The target was the molybdopterin synthase sulfur carrier subunit from Xanthomonadales.

Target sequence: MQVDVRYFAELSERAGSDQQRIQLTASTDAAALYARLQAEHGFRFPIQAMRVAVNGRLADWSQALDDGDEVCFLPPFSGG

Starting antibody Fv, numbered sequentially along each chain: VH: EVQLQQSGPELVKPGASVKISCKASGYDFEYSGMNWVKQSHGKNLEWIGLIDSGSGDTRYNQKFKGKATLTVDKSSRTAYMELLSLTSEDSAVYYCARLYIGELGMDVWGAGTTVTVSS VL: DIQMTQTTSSLSASLGDRVTISCRASQDISNKLHWYQQKPDGTVNLLIFYTKIYESGVPSRFSGSGSGTDYSLTISNLEQEDIATYFCQQSGSLPSTFGGGTKLEIK

Structure prediction before any mutation:
């Protein structure tokens, strides 16, 4: 299955893009997806400091992802 | 839950100063920003500025430089805005509003503090 | 400064109606556009941030859309509790700026 990831603020700067299409196996949740992308891009925030939205709605990190989902990773405020 | 409690209404004379407080509860105050917003009767909302509640670093709307001073007290989890040299144009409702998700909307607002400047 | 324009300052509609509130930026704000609801008692709630990401508890009858300079908020199946003034706000450039507001009344 495929999902479309959106990055904001510092995450988009580190990823080098504000979006990325990702191929997933079945039974992937938002937390597992973030962990892969965190390892790939070197994101410094743990999920406890962030929020996630799936298809425009704020979601639990344990939410299972489906084909065609848009997943937004929302980093905490950083003043700096 | 998450709350921003603003100090009560102020009736002041021209030329005076006022300091408005905004006490935060229910979240990690130091990992957020605090915005201040002015609402004048019959006018749009105006962004005054933002203070980083952790570092104390500020950003001001140029229109309000010299008028407003933003500070925080981390130990009491309270943000402050001081308005100087008040005139009738400063009569408004002033809101504090939290910025918790970076570069995105102000997700929690205080109830507002009415400042009335009268001779 | 980026000027935000809400050309309609007030709307009157019936319960159950669908209304659309427009917001135009003087330059591209790259979807950094937020919608707020101010109730008659002065209470302000964030409804939608980044054009179409919905804050917790926002009813599904609210929807956001737009890109570039043109954005809109649509409210379907109007309810009495939707009586409020709606403001857009851009955070794409400092200073952050707000639209003039659209007051929604139910006749």
């Amino acid at each position: 299955m495929q999902v479309d990831v959106r990055y904001f603020a510092e995450l988009s700067e580190r990823a080098g893009s504000d979006q990325q299409r990702i191929q997933l196996t079945a039974s992937t949740d938002a937390a597992a997806l973030y962990a892969r992308l965190q390892a790939e891009h070197g994101f410094r925030f743990p999920i406890q400091a962030m929020r996630v939205a799936v298809n425009g709605r704020l979601a639990d990190w344990s939410q299972a992802l489906d084909d065609g989902d848009e997943v937004c990773f929302l980093p905490p405020f950083s003043g700096g | 839950e998450v709350q921003l409690q603003q100090s009560g209404p102020e009736l002041v004379k021209p030329g005076a100063s006022v300091k408005i407080s905004c006490k935060a509860s229910g979240y990690d105050f130091e990992y957020s920003g605090m915005n201040w917003v002015k609402q004048s009767h019959g006018k749009n909302l105006e962004w005054i500025g933002l203070i980083d509640s952790g570092s104390g670093d500020t950003r001001y709307n140029q229109k309000f430089k010299g008028k407003a001073t933003l500070t925080v007290d981390k130990s009491s989890r309270t943000a402050y805005m001081e308005l100087l040299s008040l005139t009738s144009e400063d009569s408004a409702v002033y809101y504090c509003a939290r910025l918790y998700i970076g570069e995105l909307g102000m997700d929690v607002w205080g109830a507002g503090t009415t400042v009335t400047v009268s001779s | 400064d980026i000027q935000m324009t809400q050309t309609t300052s007030s709307l009157s509609a019936s319960l159950g109606d669908r209304v659309t509130i427009s917001c135009r930026a003087s330059q591209d704000i790259s979807n950094k556009l937020h919608w707020y609801q101010q109730k008659p008692d002065g209470t302000v709630n964030l409804l939608i941030f980044y054009t179409k990401i919905y804050e917790s508890g926002v009813p599904s009858r609210f929807s956001g859309s737009g890109s570039g300079t043109d954005y809109s908020l649509t409210i379907s199946n109007l309810e009495q509790e939707d009586i409020a003034t709606y403001f857009c706000q851009q955070s794409g450039s400092l200073p952050s700026t707000f639209g003039g507001g659209t007051k929604l009344e139910i006749k």

Every structure and binding effect described here was predicted by computation, and none was measured.

## Mutant 1: three loops at once

We began with heavy-chain G33M and E103T and light-chain E55N. Gly33, in CDR-H1, grazed target Phe77, Glu103 in CDR-H3 had no lasting contact, and Glu55 in CDR-L2 formed a salt bridge with target Arg51.

With these changes, the binder was predicted to hold the target far less firmly, so the start remained the working design. Met33 rested against Phe77, but the pose shifted and neutral Asn55 only brushed target Arg57. Light-chain Lys52 gained a salt bridge to target Glu70, while heavy-chain Asp52 and Ile101 lost contacts. Added bulk and the missing charge pair may both have contributed.

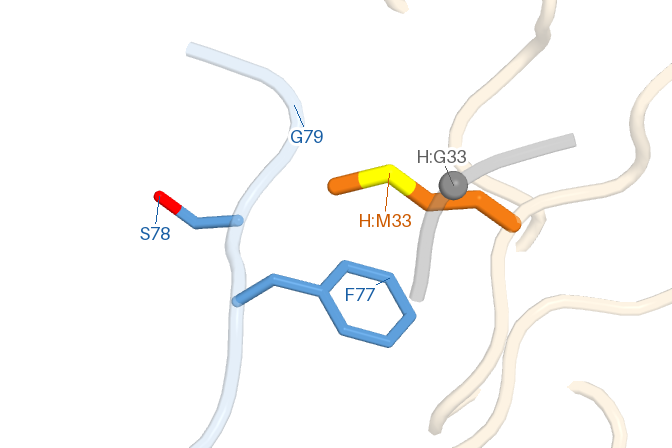
Heavy-chain G33M is shown near target Phe77, Ser78 and Gly79, with the old side chain gray, the new one orange and target residues blue. In every panel, a dashed line is a polar contact in that particular model; the text goes by what most predictions agree on, which may be fewer bonds.

## Mutant 2: a hydroxyl in CDR-L2

Light-chain Y50F removed the hydroxyl from a tyrosine lying against target Phe8.

Against the target, this mutant was predicted to perform on par with the working design, and it was not kept. Phe50 still met Phe8, suggesting that the ring supplied the contact here.

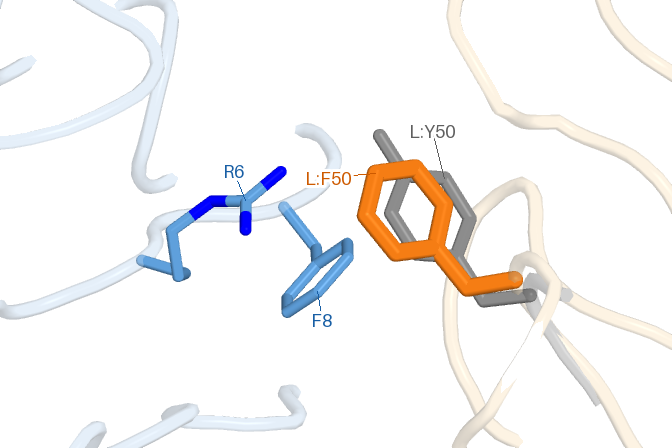
Light-chain Y50F is shown with target Arg6 and Phe8.

## Mutant 3: larger rings, a shorter branch

Next came heavy-chain G33F with light-chain Y50W and I53V. Gly33 skimmed target Phe77, while Tyr50 and Ile53 sat against target Phe8 and Cys72, respectively.

When introduced together, these changes severely impaired predicted binding and were dropped. No reliable complex emerged, so crowding by the larger rings was only a guess.

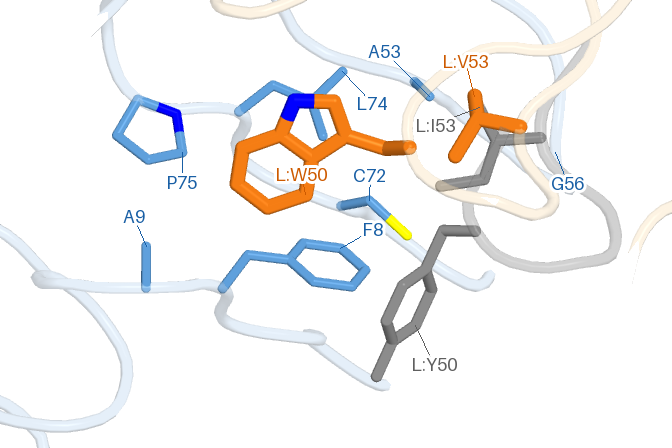
Light-chain I53V and Y50W are shown near target Phe8, Cys72 and Leu74.

## Mutant 4: a serine in CDR-H1

Heavy-chain S32I replaced a small polar residue at the fringe of target Phe77.

If I had to sum up its predicted effect in a word, it would be "worse", and Ser32 stayed. Ile32 found no stable partner. Heavy-chain Tyr100 gained backbone partners at target Met50 and Arg51, while heavy-chain Ile101 left Arg51, so the branched side chain may have disturbed CDR-H3 indirectly.

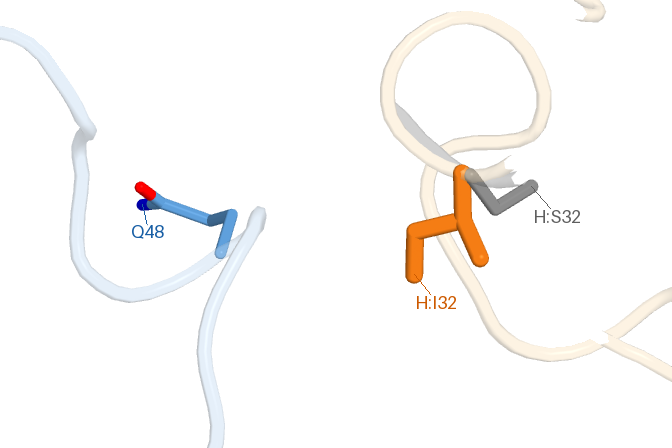
Heavy-chain S32I is shown with target Gln48, the old binder laid onto the new pose.

## Mutant 5: the heavy-chain rim

Heavy-chain Y31H and D57T altered a CDR-H1 tyrosine that grazed target Phe77 and a CDR-H2 aspartate with no regular partner.

Predicted binding went up, and this became the working design. His31 still only grazed Phe77, Thr57 stayed unengaged, and heavy-chain Asp52 lost its hydrogen bond to the target Gly79 backbone. The contacts did not explain the gain.

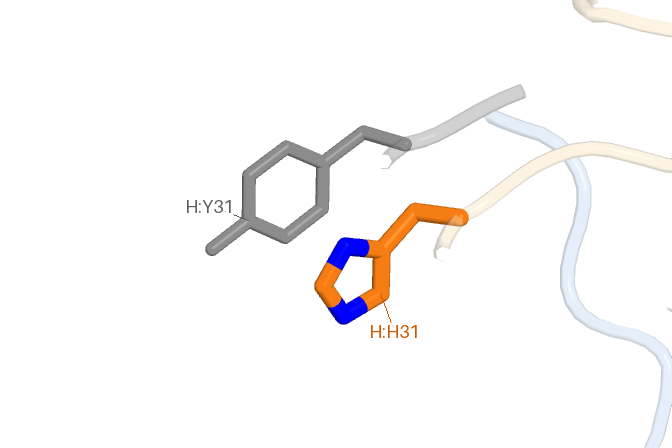
Heavy-chain Y31H is shown with no target residue close enough to draw.

## Mutant 6: along CDR-H3

This mutant combined heavy-chain L99E, G102S and G105V. Leu99 leaned on target Phe77, Gly102 shared a backbone hydrogen bond with target Pro75, and Gly105 made no consistent contact.

With these changes, the binder was predicted to hold the target more firmly, and all three entered the working design. Glu99 still met Phe77, Ser102 lightly touched target Pro75 through Phe77, and Val105 remained uninvolved. Light-chain Lys52 gained a salt bridge with target Glu70. Replacing two flexible glycines may have steadied the loop, but no single change could be credited.

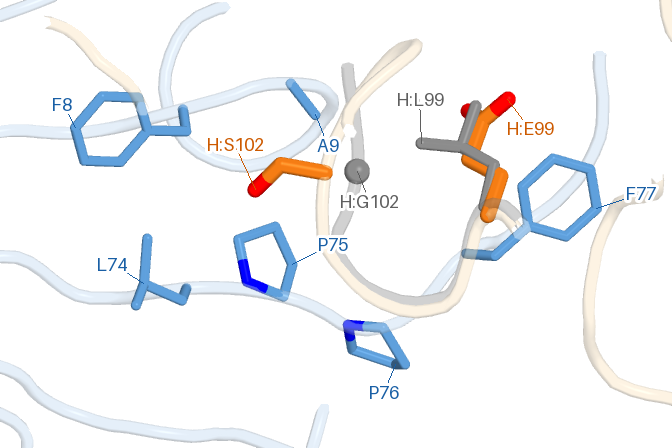
Heavy-chain G102S and L99E are shown near target Pro75, Pro76 and Phe77.

## Mutant 7: a framework ring

Light-chain F49W enlarged a framework residue resting on target Leu74.

Against the target, this mutant was predicted to perform far worse than the working design and was discarded. Trp49 reached both Leu74 and target Phe8, but heavy-chain Leu50 lost target Phe77, heavy-chain Glu103 lost target Ala9, and the salt bridge from light-chain Glu55 to target Arg51 broke. The larger ring probably nudged the partners out of register.

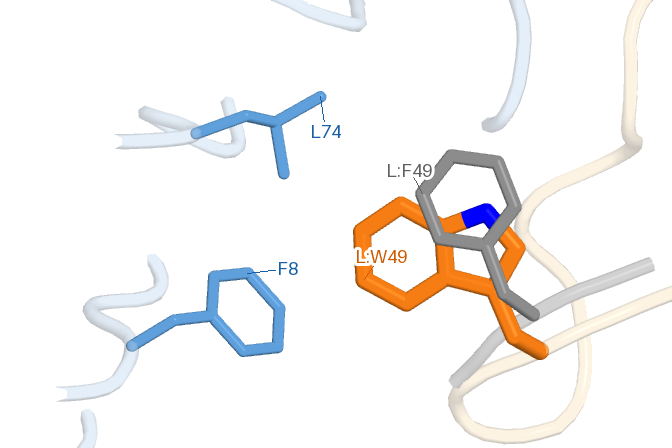
Light-chain F49W is shown with target Phe8 and Leu74.

## Mutant 8: two charges and a ring

Heavy-chain G33K and S102D came with light-chain Y50F. Gly33 and Ser102 lightly touched the target loop around Phe77, and Tyr50 lay against target Phe8.

When introduced into the working design, the trio impaired predicted binding and was left behind. Phe50 kept Phe8, but Lys33 brushed target Ser78 and Asp102 settled against it. Heavy-chain Leu50, Asp52 and Glu99 all lost Phe77, and new contacts, including one from heavy-chain Arg98 to that ring, apparently could not compensate.

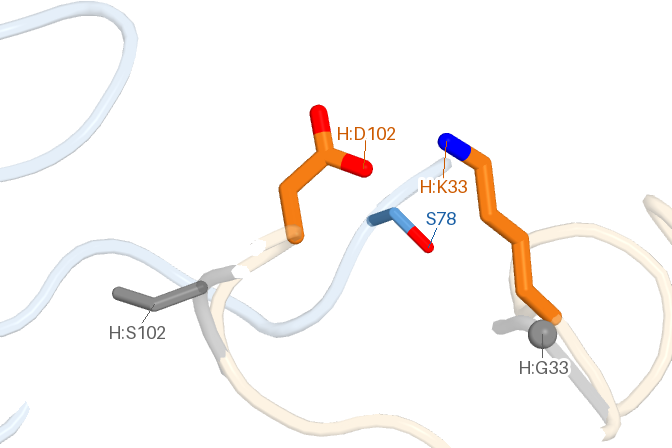
Heavy-chain S102D and G33K are shown with target Ser78, the old binder laid onto the new pose.

## Mutant 9: beside the target's tail

Heavy-chain S32I returned alongside D52N in CDR-H2. Ser32 skimmed target Phe77, and Asp52 sat against it.

Summed up briefly, the prediction was "much worse", and neither change was kept. Ile32 again lacked a partner, and Asn52 met target Gly79 instead of Phe77. Losing that ring contact may have compounded the penalty seen earlier with S32I alone.

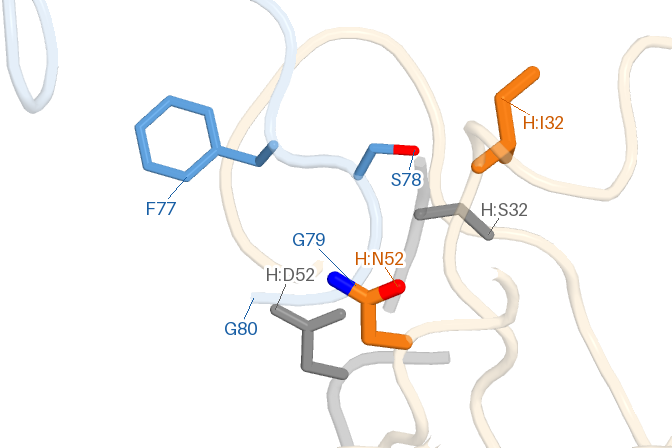
Heavy-chain D52N and S32I are shown near target Phe77, Ser78, Gly79 and Gly80.

## Mutant 10: a charge reversal and a methyl group

Heavy-chain R59E was paired with light-chain I53V. Arg59, in CDR-H2, had no lasting contact, whereas Ile53 nestled against target Phe8 and Cys72.

Predicted binding went down sharply, and the working design stood. Glu59 remained unengaged, Val53 only brushed target Ala53, Gly56, Cys72 and Leu74, and light-chain Glu55 lost its salt bridge to target Arg51. Valine was probably too short for this hydrophobic patch, though the charge reversal could also have mattered.

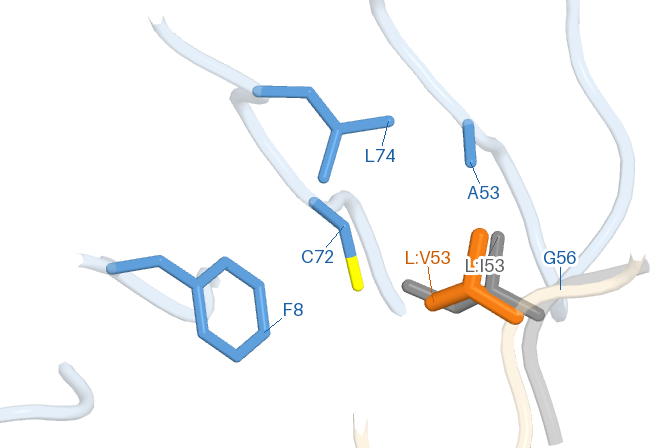
Light-chain I53V is shown among target Phe8, Ala53, Gly56, Cys72 and Leu74.

## Mutant 11: shuffling polarity

Here heavy-chain E103L joined light-chain I53T and Y54F. Glu103 rested on target Ala9, and Ile53 on target Phe8 and Cys72. Tyr54 lay along target Gly56 and Arg57, sharing a backbone hydrogen bond with Gly56.

With these changes, the binder was predicted to hold the target far less firmly, and they were abandoned. No trustworthy pose was found. A short, polar threonine could have suited the hydrophobic patch poorly, but its effect was not isolated.

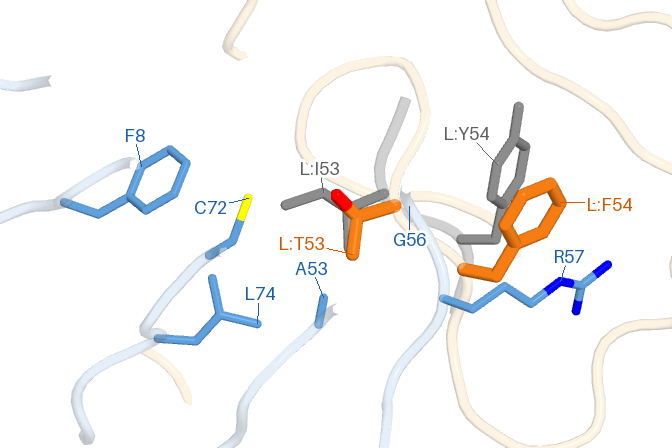
Light-chain Y54F and I53T are shown near target Phe8, Gly56, Arg57 and Cys72.

## Mutant 12: an arginine and a tyrosine

Heavy-chain R59K and Y100L altered the unengaged Arg59 and a CDR-H3 tyrosine whose backbone hydrogen-bonded to that of target Phe77.

Against the target, this mutant was predicted to fall short of the working design, which stayed. Lys59 found no partner, and Leu100 merely skimmed target Arg51, Pro75 and Phe77, although its loop neighbors made new contacts. The tyrosine ring may have helped position the backbone for the lost bond.

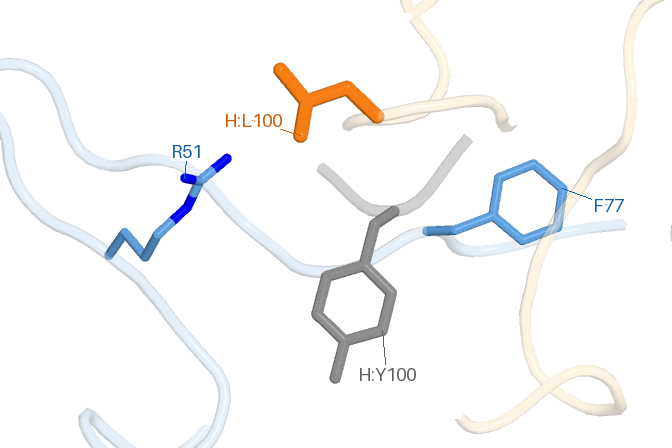
Heavy-chain Y100L is shown with target Arg51 and Phe77.

## Mutant 13: around two target phenylalanines

Heavy-chain L50Y and S102K accompanied light-chain Y50I. Leu50, in CDR-H2, pressed on target Phe77, Ser102 grazed that same target loop, and light-chain Tyr50 met target Phe8.

When introduced together, they greatly weakened predicted binding and were rejected. Both position-50 replacements kept their partners, and Lys102 reached target Ala9 and Phe77 while bonding to the Pro75 backbone. However, light-chain Ile53 lost Phe8 and light-chain Glu55 lost target Arg51, suggesting a poorer light-chain fit.

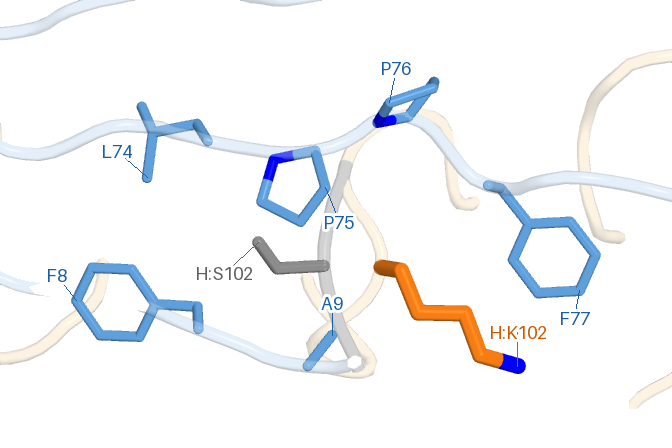
Heavy-chain S102K is shown near target Ala9, Pro75 and Phe77.

## Mutant 14: a phenylalanine in CDR-H1

Heavy-chain F29L shrank a residue that made no persistent contact with the target.

My one-word summary of this prediction would be "better", and the mutant became the working design. Leu29 did not engage the target either, but heavy-chain Ser102 gained a hydrogen bond to the target Pro76 backbone. A subtle repacking within the heavy chain may have repositioned CDR-H3.

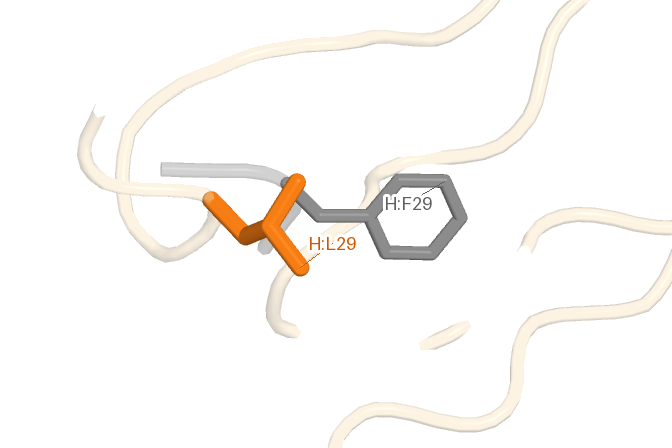
Heavy-chain F29L is shown with no target residue near enough to draw.

## Mutant 15: loops and framework

Heavy-chain S32F and L50I were combined with light-chain F49Q. Ser32 grazed target Phe77, Leu50 leaned on it, and Phe49 covered target Leu74.

Predicted binding went down steeply, and nothing was carried forward. Without a dependable pose, I could only suspect the bulk at position 32 or the polar glutamine facing a leucine.

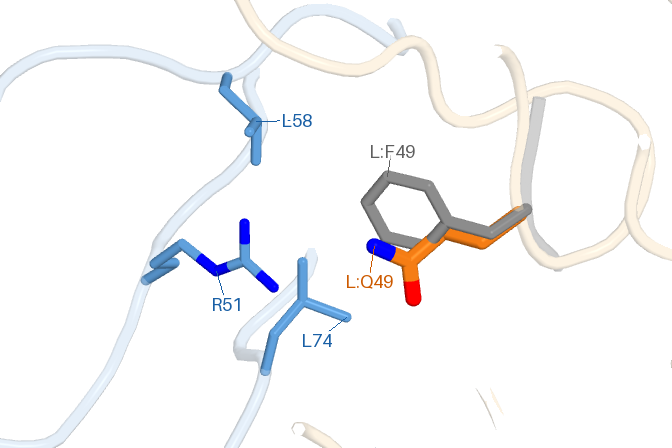
Light-chain F49Q is shown with target Arg51, Leu58 and Leu74.

## Mutant 16: the hydroxyl revisited

Light-chain Y50F was tried alone again, with Tyr50 still resting against target Phe8.

With this change, the binder was now predicted to hold the target less firmly, so tyrosine stayed. Phe50 touched Phe8 and target Leu74, and other contacts appeared, but heavy-chain Ser102 lost its backbone bond to target Pro75. The earlier neutral result suggested that the cost depended on the since-altered heavy chain.

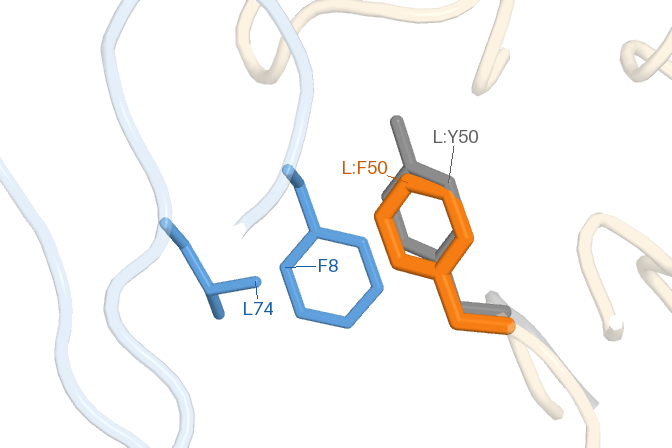
Light-chain Y50F is shown with target Phe8 and Leu74.

## Mutant 17: position 102 alone

Heavy-chain S102G restored the original glycine. Ser102 had been hydrogen-bonding to the backbones of target Pro75 and Pro76.

Against the target, the mutant was predicted to perform worse than the working design, and serine was retained. Gly102 made only glancing contact with Pro75. Serine's hydroxyl and lower flexibility probably helped secure the two bonds.

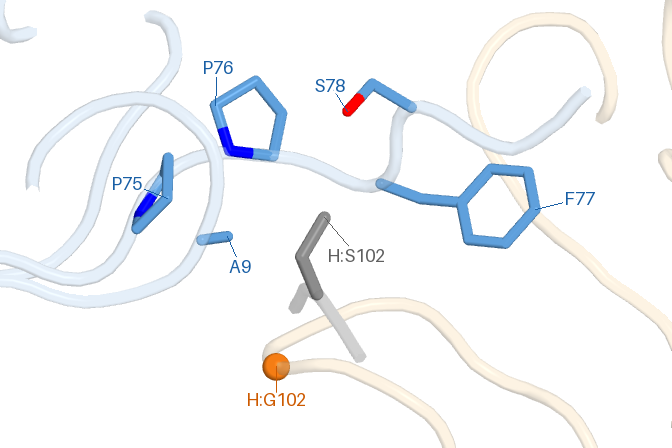
Heavy-chain S102G is shown near target Pro75, Pro76 and Phe77.

## Mutant 18: three acidic residues

Heavy-chain D52W and E103F came with light-chain E55R. Asp52 sat against target Phe77 and Gly79, Glu103 against target Ala9, and Glu55 by now only brushed target Arg51 and Leu58.

When introduced into the binder, these changes badly impaired predicted binding and were set aside. No credible complex was obtained. Crowding by the new rings and repulsion between Arg55 and target Arg51 were both plausible.

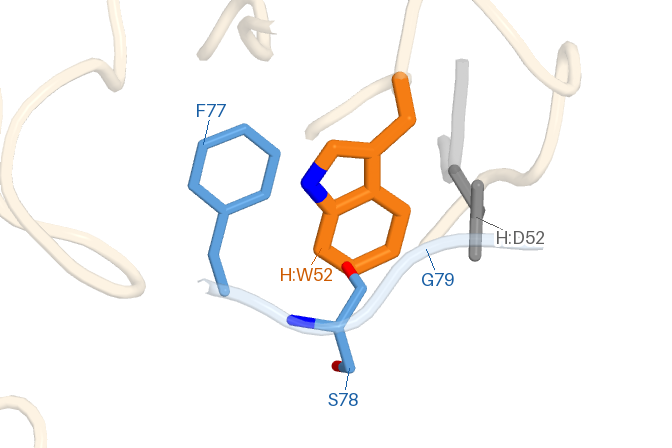
Heavy-chain D52W is shown with target Phe77, Ser78 and Gly79.

## What the predictions favored

The best design was mutant 14, carrying heavy-chain F29L, Y31H, D57T, L99E, G102S and G105V with an unchanged light chain. It had a confidently modelled interface and was predicted to bind far better than the start.

Final sequence: VH: EVQLQQSGPELVKPGASVKISCKASGYDLEHSGMNWVKQSHGKNLEWIGLIDSGSGTTRYNQKFKGKATLTVDKSSRTAYMELLSLTSEDSAVYYCAREYISELVMDVWGAGTTVTVSS VL: DIQMTQTTSSLSASLGDRVTISCRASQDISNKLHWYQQKPDGTVNLLIFYTKIYESGVPSRFSGSGSGTDYSLTISNLEQEDIATYFCQQSGSLPSTFGGGTKLEIK

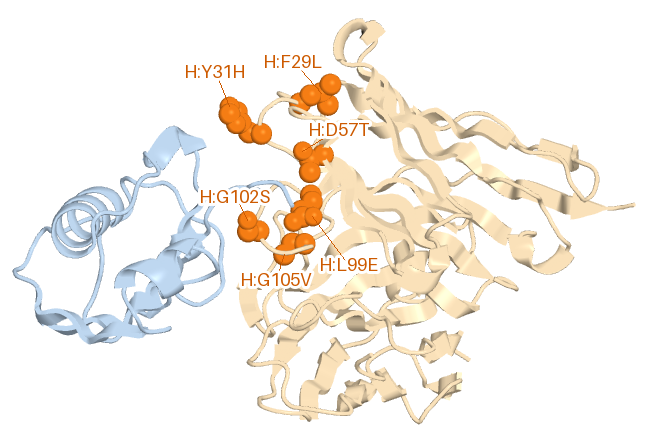
The whole final complex is shown with the target pale blue, the binder pale orange and the side chains that differ from the start as orange spheres.

On the heavy-chain side, the predictions favored surrounding target Phe77 with Leu50, Asp52 and Glu99. Tyr100 and the small, polar Ser102 bonded to the target backbone from Pro75 to Phe77, while hydrophobic Ile101 covered target Arg51 and Leu74, and Glu103 met Ala9. Leucine was preferred to phenylalanine at position 29, away from the interface.

On the light-chain side, they favored closely fitted hydrophobic and aromatic residues: Phe49 on target Leu74, Tyr50 on Phe8, and a full-length Ile53 across Phe8, Cys72 and Leu74. Tyr54 added a backbone bond to target Gly56, and positive Lys52 paired with target Glu70 despite the nearby Arg6. The Glu55 salt bridge to target Arg51 vanished in several poor mutants, but the best design lacked it too.

The predictions disfavored tryptophan at light-chain 49, isoleucine at heavy-chain 32 and a return to glycine at heavy-chain 102. Enlarging heavy-chain 33 or shortening light-chain 53 also looked unwise, though those changes were only tried in combinations. Overall, they favored preserving the fit around target Phe77 and Phe8 over adding bulk to reach new contacts.